Tuning a nanobody against a C-type cytochrome

The starting design is a 118-residue nanobody that leans heavily on its framework to meet its target, a C-type cytochrome from Limisphaerales. Nothing here is measured: structures and binding outcomes alike are computational predictions.

Target sequence: MRQSVHMVIGIPPRSWALAVGVALAVSHASLHADGATLFQKNCAPCHGPKGKPNAKMVRLLGVRDLTQSRISEAEIERQILEGRLEGTRQVMPAFKESLKEAEVKALVQHVLGLRRQSR

Starting nanobody: QVQLVESGGGLVQPGGSLRLSCAASGFTGAPTSYNWYRQVPGQGLEWVTSIKYDGTTNYADSVKGRFTVSRDNPKSTVSLQMNSLKPEDTGVYYCMAYDEDNPGEPHWGQGTQVTVSS

Backbone model:
Amino acid sequence: MRQSVHMVIGIPPRSWALAVGVALAVSHASLHADGATLFQKNCAPCHGPKGKPNAKMVRLLGVRDLTQSRISEAEIERQILEGRLEGTRQVMPAFKESLKEAEVKALVQHVLGLRRQSR
Amino acid sequence: QVQLVESGGGLVQPGGSLRLSCAASGFTGAPTSYNWYRQVPGQGLEWVTSIKYDGTTNYADSVKGRFTVSRDNPKSTVSLQMNSLKPEDTGVYYCMAYDEDNPGEPHWGQGTQVTVSS
Repeated sequence: MRQSVHMVIGIPPRSWALAVGVALAVSHASLHADGATLFQKNCAPCHGPKGKPNAKMVRLLGVRDLTQSRISEAEIERQILEGRLEGTRQVMPAFKESLKEAEVKALVQHVLGLRRQSR
Repeated sequence: QVQLVESGGGLVQPGGSLRLSCAASGFTGAPTSYNWYRQVPGQGLEWVTSIKYDGTTNYADSVKGRFTVSRDNPKSTVSLQMNSLKPEDTGVYYCMAYDEDNPGEPHWGQGTQVTVSS
């Protein structure tokens, strides 16, 4: 039994420190809803909400079906960061200037998950 | 019932400016994103810029520093300020809006012609 934890907590005039710690922990939790939400806001306009583009996006921009993709995890990340060109035409946006590293990694994991859901 | 109507296209000399506007109607709220695309004669469609509901923007390298996108959510409009126009900017400019509450259904305008020529 860890009675020493109670002895530390037993200093009531410093309960402010506990309240501050709880507030900081709560603020970090909001970042983990990002993969699916980020995909809907940044990717779904072209890729569709489940990674299967409609016929117009396939025809006009060459958008590929993410559920059937076999490119590596590293290549998924590179395409999110740098976008995609056909010749000199930008057909997929680059996100390296508008998304943080953690957000890009969350998107990579979401895209990988779309492959598994298609089974 | 959703409609997007582009306006502001025209003929301009190289180095000139144009401001395009796209008026959106029929959405129950403001769209998740507005996007500008262009189709240059003899080529396929090209992404130009996007603006999200929160005002976050993204630009194709070919237009960075020359084009500025903005949106007015209460008026349901998106605008594209195009400065330092070049002949290679000639094309039909399309507004597209995406609403995450209608998944997989982006909405397109009919386009407005921009011609940059001396």

Numbering is sequential along each chain, not by an antibody scheme, and residues are the binder's unless assigned to the target. Framework Tyr37, Leu45 and Trp108 rest on the target's helical Leu61, Leu60 and Met57. Leu45 and Trp47 hydrogen-bond to its strand at Arg89 and Gln90, and Lys64 pairs with its Glu97. Among the binding loops, Thr32, Lys52, Tyr98 and Glu100 meet the target helix spanning Lys41 to Pro45.

1. Problem: After Tyr98 to Ile and Gly104 to Ala, both in CDR3, does predicted binding go down? Solution: No, it stays level, and the start remains the running best. Ile98 keeps target Pro45 but loses Ala44, while Ala104 reaches target Pro49. Glu100's salt bridge to target Lys41 disappears as hydrogen bonds form elsewhere, so gains and losses may cancel.

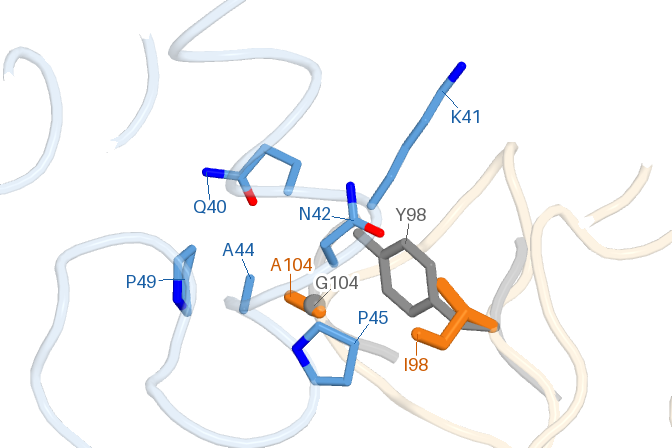
Tyr98 to Ile and Gly104 to Ala near target Ala44, Pro45 and Pro49, with the old binder overlaid on the new pose, old side chains gray, new ones orange and target residues blue. In every panel, a dashed line is a polar contact in that particular model; the text counts only contacts that most of the models share.

2. Problem: Is the variant with Ala30 to Thr and Pro31 to Ser in CDR1 predicted to bind worse than the running best? Solution: No, better, and both changes carry forward. Neither position holds a steady contact before or after, so the effect is probably indirect. Target Lys41 loses Thr32 but gains a salt bridge from Asp101 and a hydrogen bond from Tyr98 to its backbone.

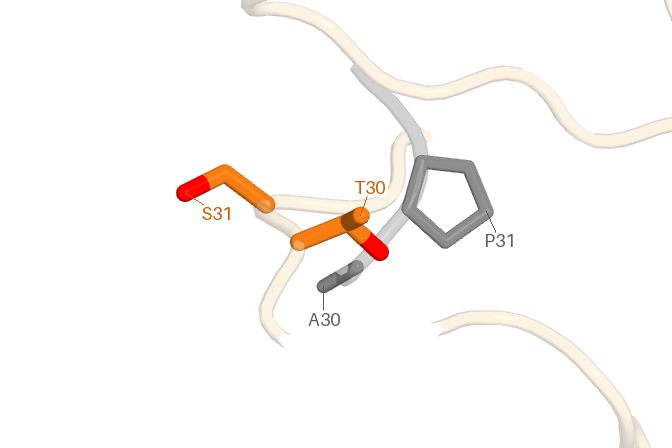
Ala30 to Thr and Pro31 to Ser, with no target residue close enough to draw.

3. Problem: How do Ser50 to Pro and Lys52 to Asn in CDR2 affect recognition of the target? Solution: Predicted recognition suffers greatly, and both are dropped. Ser50 grazes target Pro93 and Lys52 hydrogen-bonds to target Asn42, but neither replacement keeps a contact, and the pose shifts. Asparagine may be too short, or proline may distort the backbone.

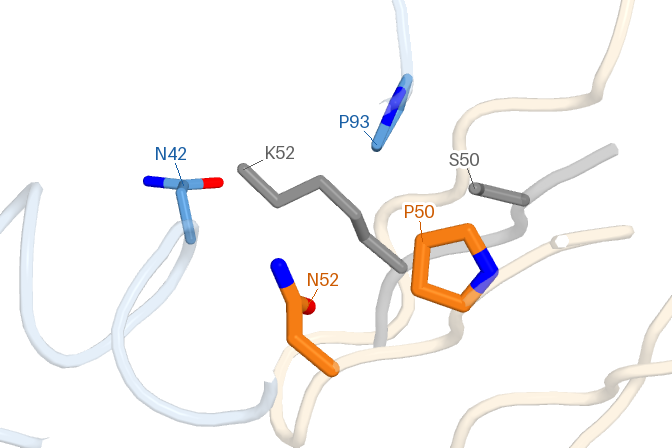
Lys52 to Asn and Ser50 to Pro beside target Asn42 and Pro93.

4. Problem: Briefly, what do Lys52 to Tyr and Asn102 to Ile do to binding? Solution: They improve it in the prediction, and both are kept. Tyr52 trades the bond to target Asn42 for packing against target Lys41, which now takes a salt bridge from Asp54 instead of Asp101, plus a hydrogen bond from Thr56. A ring along the lysine's hydrocarbon stem and an acid at its tip plausibly suit it. Ile102 loses a faint touch on target Gln40, and its share is unknown.

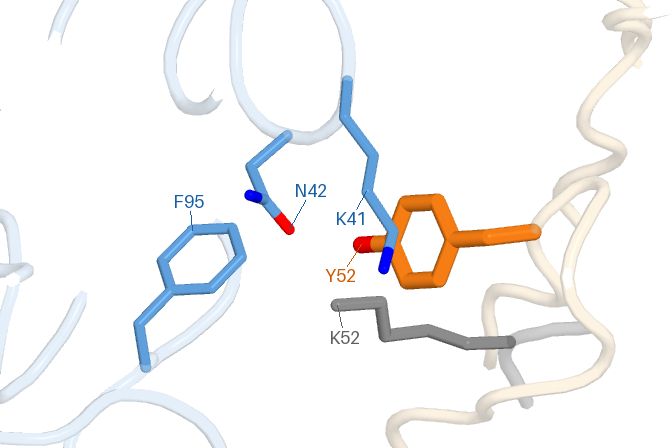
Lys52 to Tyr among target Lys41, Asn42 and Phe95.

5. Problem: How does a variant with Asn58 to Tyr, Tyr98 to Leu and Glu100 to Ala stack up against the running best? Solution: Far behind in predicted binding, so it is discarded. In the running best, Asn58 bonds to the backbone of target Ala94, Tyr98 covers target Ala44 and Pro45, and Glu100 rests on target Gln40. The variant finds no reliable placement, so its contacts cannot be read.

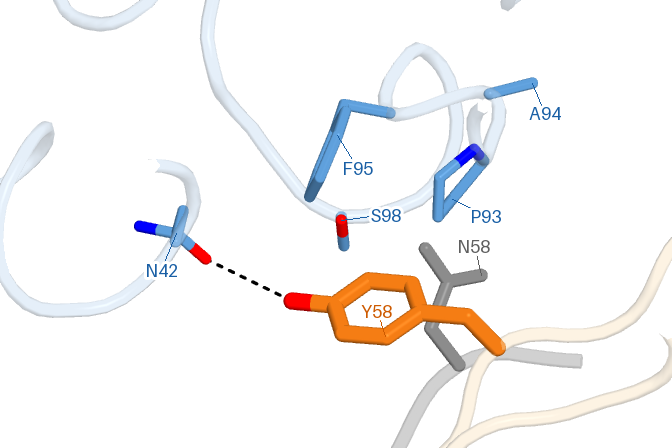
Asn58 to Tyr near target Pro93, Ala94 and Ser98.

6. Problem: After Tyr52 to Gly and Pro106 to Phe, does predicted binding fall? Solution: Yes, sharply, and neither stays. Phe106 in CDR3 extends proline's contact with target Met57 to Asn54 and Lys56. But glycine has no side chain to lay against target Lys41, which also loses Asp54 and Thr56. That loss probably outweighs the added packing.

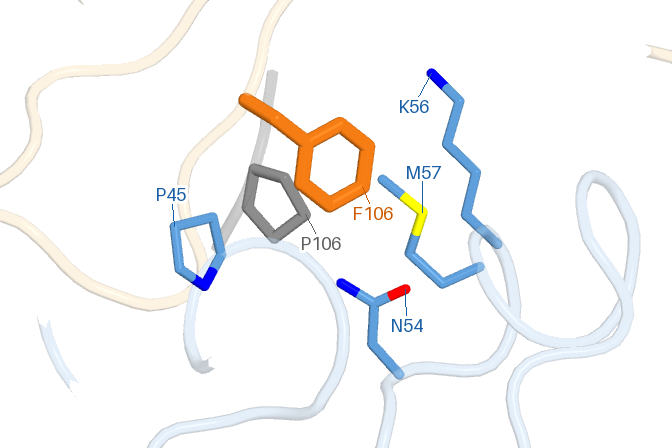
Pro106 to Phe beside target Asn54, Lys56 and Met57.

7. Problem: Is the variant with Gly29 to Phe, Thr32 to Leu and Thr56 to Ile a poorer binder than the running best? Solution: No, it is predicted to be better, and all three carry forward. The two CDR1 positions lack steady contacts before and after, and Ile56 gives up threonine's bond to target Lys41, merely brushing target Ser98. The benefit may lie elsewhere: Tyr98 and Asp99 engage target Gln40, and Leu45 forms a backbone hydrogen bond with target Leu60.

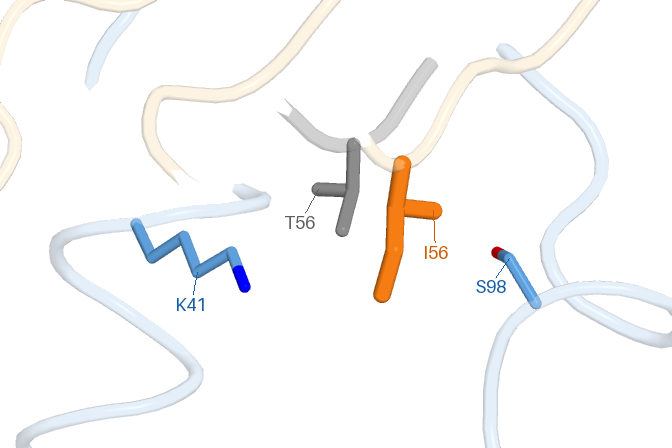
Thr56 to Ile near target Lys41 and Ser98.

8. Problem: What do Tyr52 to Leu, Asp54 to Asn and Pro103 to Phe mean for recognition? Solution: It suffers in the model, and the running best stands. Leu52 leaves target Lys41, and neutral Asn54 cannot sustain the salt bridge. Phe103 keeps target Pro49 but swaps Gln40 for Ala44 as the pose moves. Releasing the lysine is a likely cost.

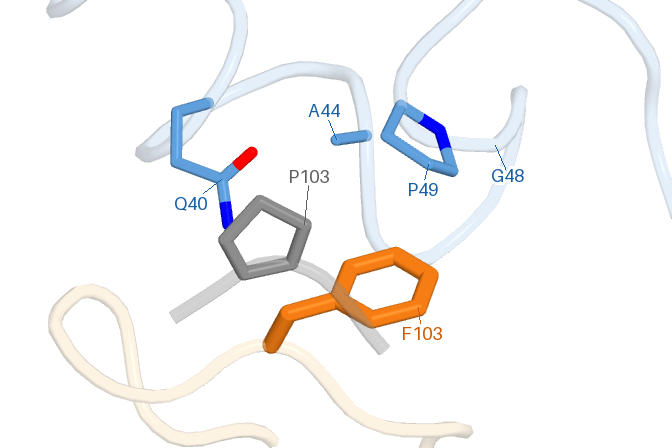
Pro103 to Phe near target Gln40, Ala44 and Pro49.

9. Problem: In short, how does binding respond to Tyr52 to Leu, Tyr98 to Gln and Gly104 to Arg? Solution: Predicted binding is badly impaired, and none is kept. Gln98 retains only target Pro45, losing Gln40 and Ala44, while Arg104 trades a graze of target Pro49 for one of Pro45. In the shifted pose, Leu52 and Asp54 both miss target Lys41. Removing both rings seems to loosen the grip on this helix.

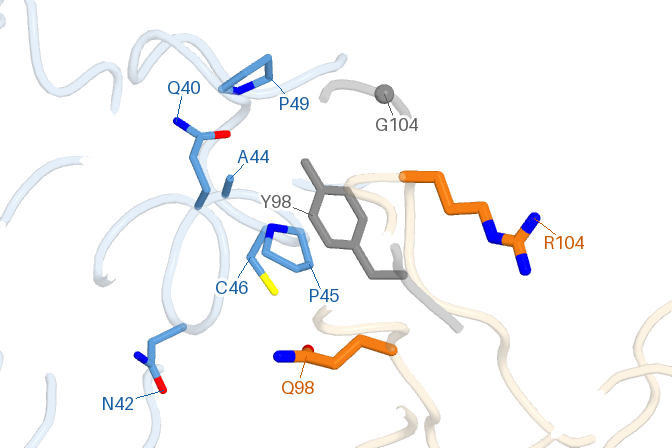
Tyr98 to Gln and Gly104 to Arg around target Gln40, Ala44, Pro45 and Pro49.

10. Problem: Where do Tyr52 to Phe and Pro106 to Ser place the design against the running best? Solution: Far behind in computed binding, so both are dropped. Phe52 leaves target Lys41 and only skims Asn42, Phe95 and Ser98, while the pose shifts and Asp54's salt bridge breaks. Position 106 touches lightly either way. Tyrosine's hydroxyl may matter, but so may proline's stiffening of CDR3.

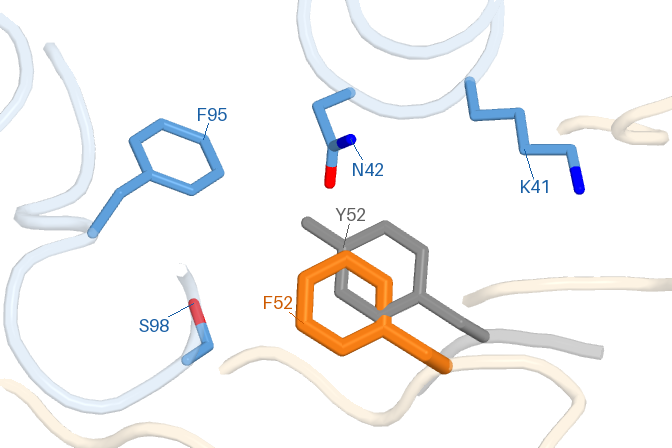
Tyr52 to Phe among target Lys41, Asn42, Phe95 and Ser98.

11. Problem: Does predicted binding go down after Asp54 to Tyr and Tyr98 to Phe? Solution: Yes, and neither is adopted. Tyr54 finds no lasting partner, Phe98 holds only target Pro45, and the binder shifts. Asp101 picks up a salt bridge to target Lys41, apparently too little to replace Asp54's bridge and Tyr52's packing.

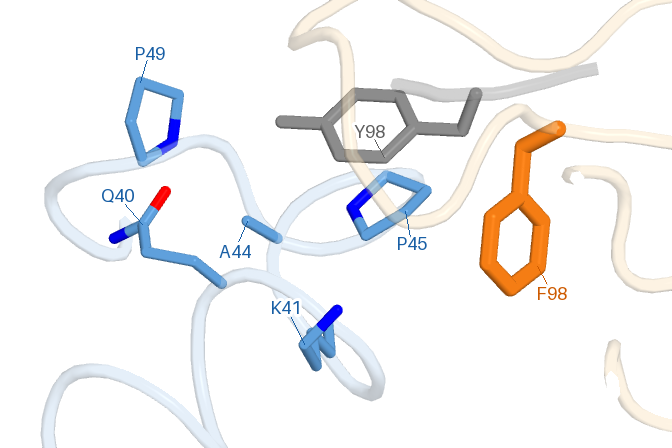
Tyr98 to Phe beside target Gln40, Ala44 and Pro45.

12. Problem: Is the variant with Asp54 to Leu and Asp99 to Glu worse than the running best? Solution: Yes, it is predicted to bind less well and is set aside. Uncharged Leu54 cannot pair with target Lys41, and Glu99 loses the backbone bond to target Gln40. As the pose moves, Tyr52 and Tyr98 lose their packing on those same residues.

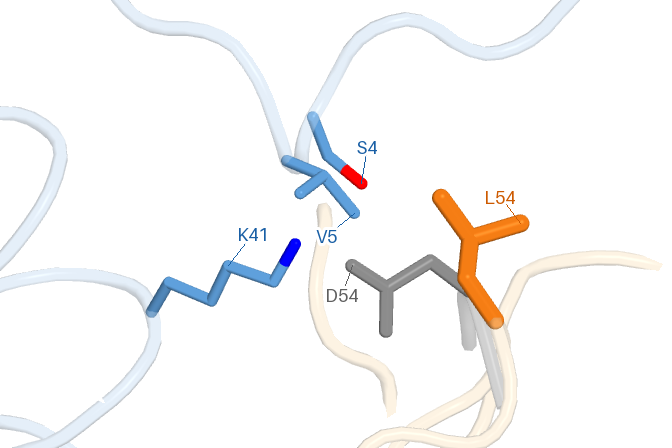
Asp54 to Leu with target Ser4, Val5 and Lys41.

13. Problem: How is recognition affected by Asp54 to Thr and Pro103 to Leu? Solution: It suffers heavily in the prediction, and both are discarded. Thr54 loses the salt bridge to target Lys41, and Leu103 loses proline's packing on target Gln40 and Pro49. Tyr52, Tyr98 and Asp99 shed contacts too, suggesting that these interactions support one another.

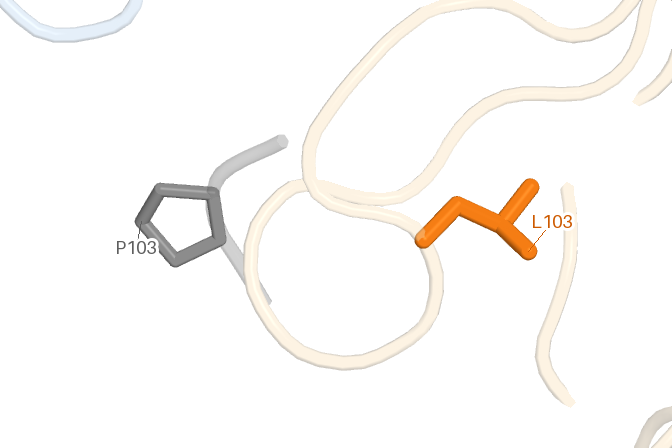
Pro103 to Leu, with the old binder overlaid on the new pose and no target residue near enough to draw.

14. Problem: Briefly, what do Tyr98 to Phe and Asp101 to Gly do to binding? Solution: They have essentially no predicted effect, so the running best stays. Phe98 loses the hydrogen bond to target Gln40 but still covers Gln40, Ala44 and Pro45. Position 101 only brushes that glutamine either way. The hydroxyl at 98 looks dispensable, which points to Asp54 as the costlier loss in round 11.

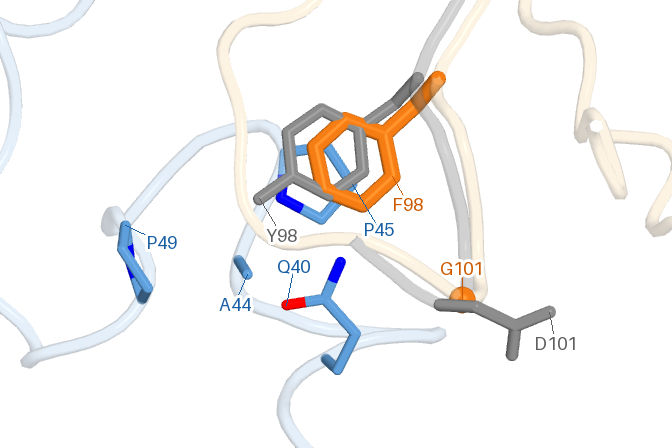
Tyr98 to Phe and Asp101 to Gly near target Gln40, Ala44 and Pro45.

15. Problem: How does the variant with Tyr98 to Leu, Asp99 to Asn and Gly104 to Val compare with the running best? Solution: It is predicted to trail far behind and is dropped. Leu98 holds only target Pro45, Asn99 loses the backbone bond to target Gln40, and Val104 just grazes that proline. The pose shifts and Tyr52 and Asp54 release target Lys41, perhaps because CDR3 no longer steadies the binder.

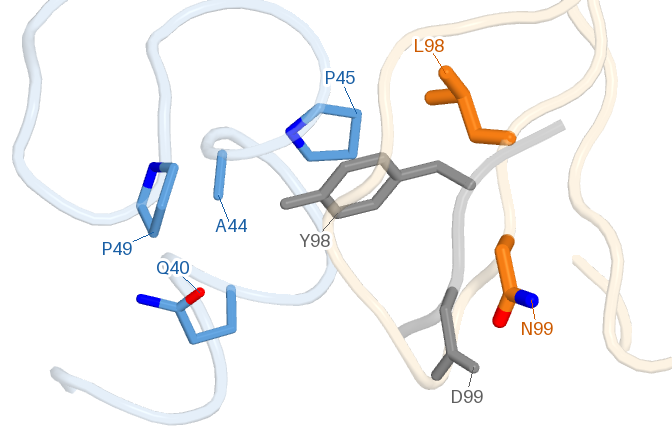
Tyr98 to Leu and Asp99 to Asn near target Gln40, Ala44 and Pro45.

16. Problem: After Tyr52 to Glu and Asp101 to Lys, does predicted binding decline? Solution: No, it stays level, and the running best is retained. Glu52 replaces ring packing with a salt bridge to target Lys41 and a hydrogen bond to target Ser98, while Lys101 loses a faint touch on target Gln40. The pose shifts and Asp54's bridge breaks, but the new acid appears to stand in for it.

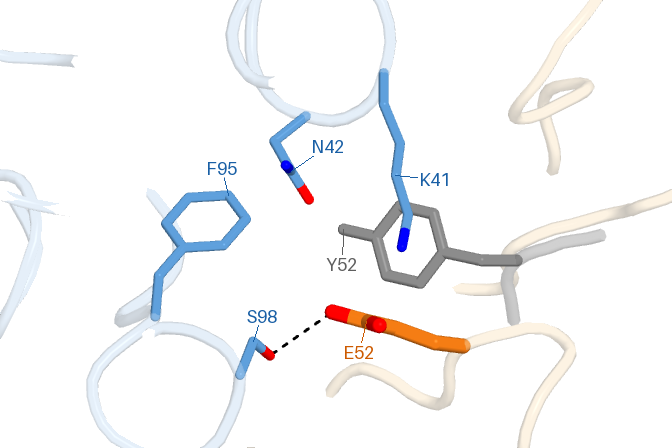
Tyr52 to Glu among target Lys41, Asn42 and Ser98.

The best design overall comes from round 7 and combines Gly29 to Phe, Ala30 to Thr, Pro31 to Ser, Thr32 to Leu, Lys52 to Tyr, Thr56 to Ile and Asn102 to Ile. It is predicted to bind far better than the start, with a confidently modelled interface.

Final nanobody: QVQLVESGGGLVQPGGSLRLSCAASGFTFTSLSYNWYRQVPGQGLEWVTSIYYDGITNYADSVKGRFTVSRDNPKSTVSLQMNSLKPEDTGVYYCMAYDEDIPGEPHWGQGTQVTVSS

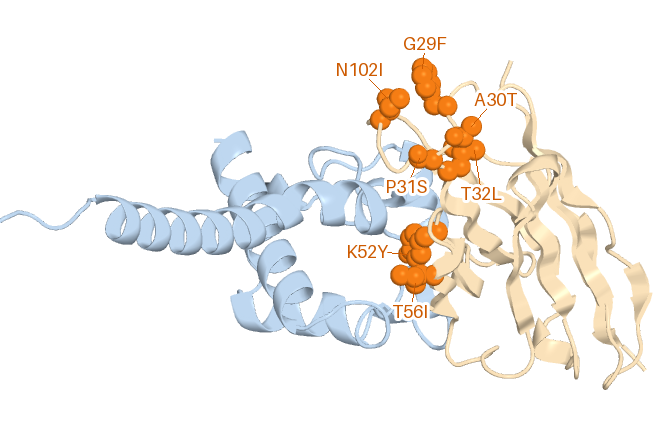
The final complex, with the target pale blue, the binder pale orange and side chains that differ from the start as orange spheres.

The predictions favor a binder that holds target Lys41 from CDR2, with Tyr52 along its side and Asp54 at its charge, though glutamate at 52 fares comparably in the pairing tried. They favor tyrosine or phenylalanine at 98 over target Gln40, Ala44 and Pro45, supported by Asp99 and Pro103, although isoleucine is tolerated in the starting design. Beneath these, the final model keeps Asn58's bond to target Ala94, Lys64's salt bridge to target Glu97, the framework's backbone bonds to the target strand, and hydrophobic Tyr37, Leu45 and Trp108 against target Met57, Leu60 and Leu61.

The predictions disfavor neutral replacements for Asp54, glycine, asparagine, leucine or phenylalanine at 52, and leucine or glutamine at 98. Each is tried only alongside other changes, so these cautions are inferences. Extra bulk at 103 or 106 does not rescue designs that let go of target Lys41.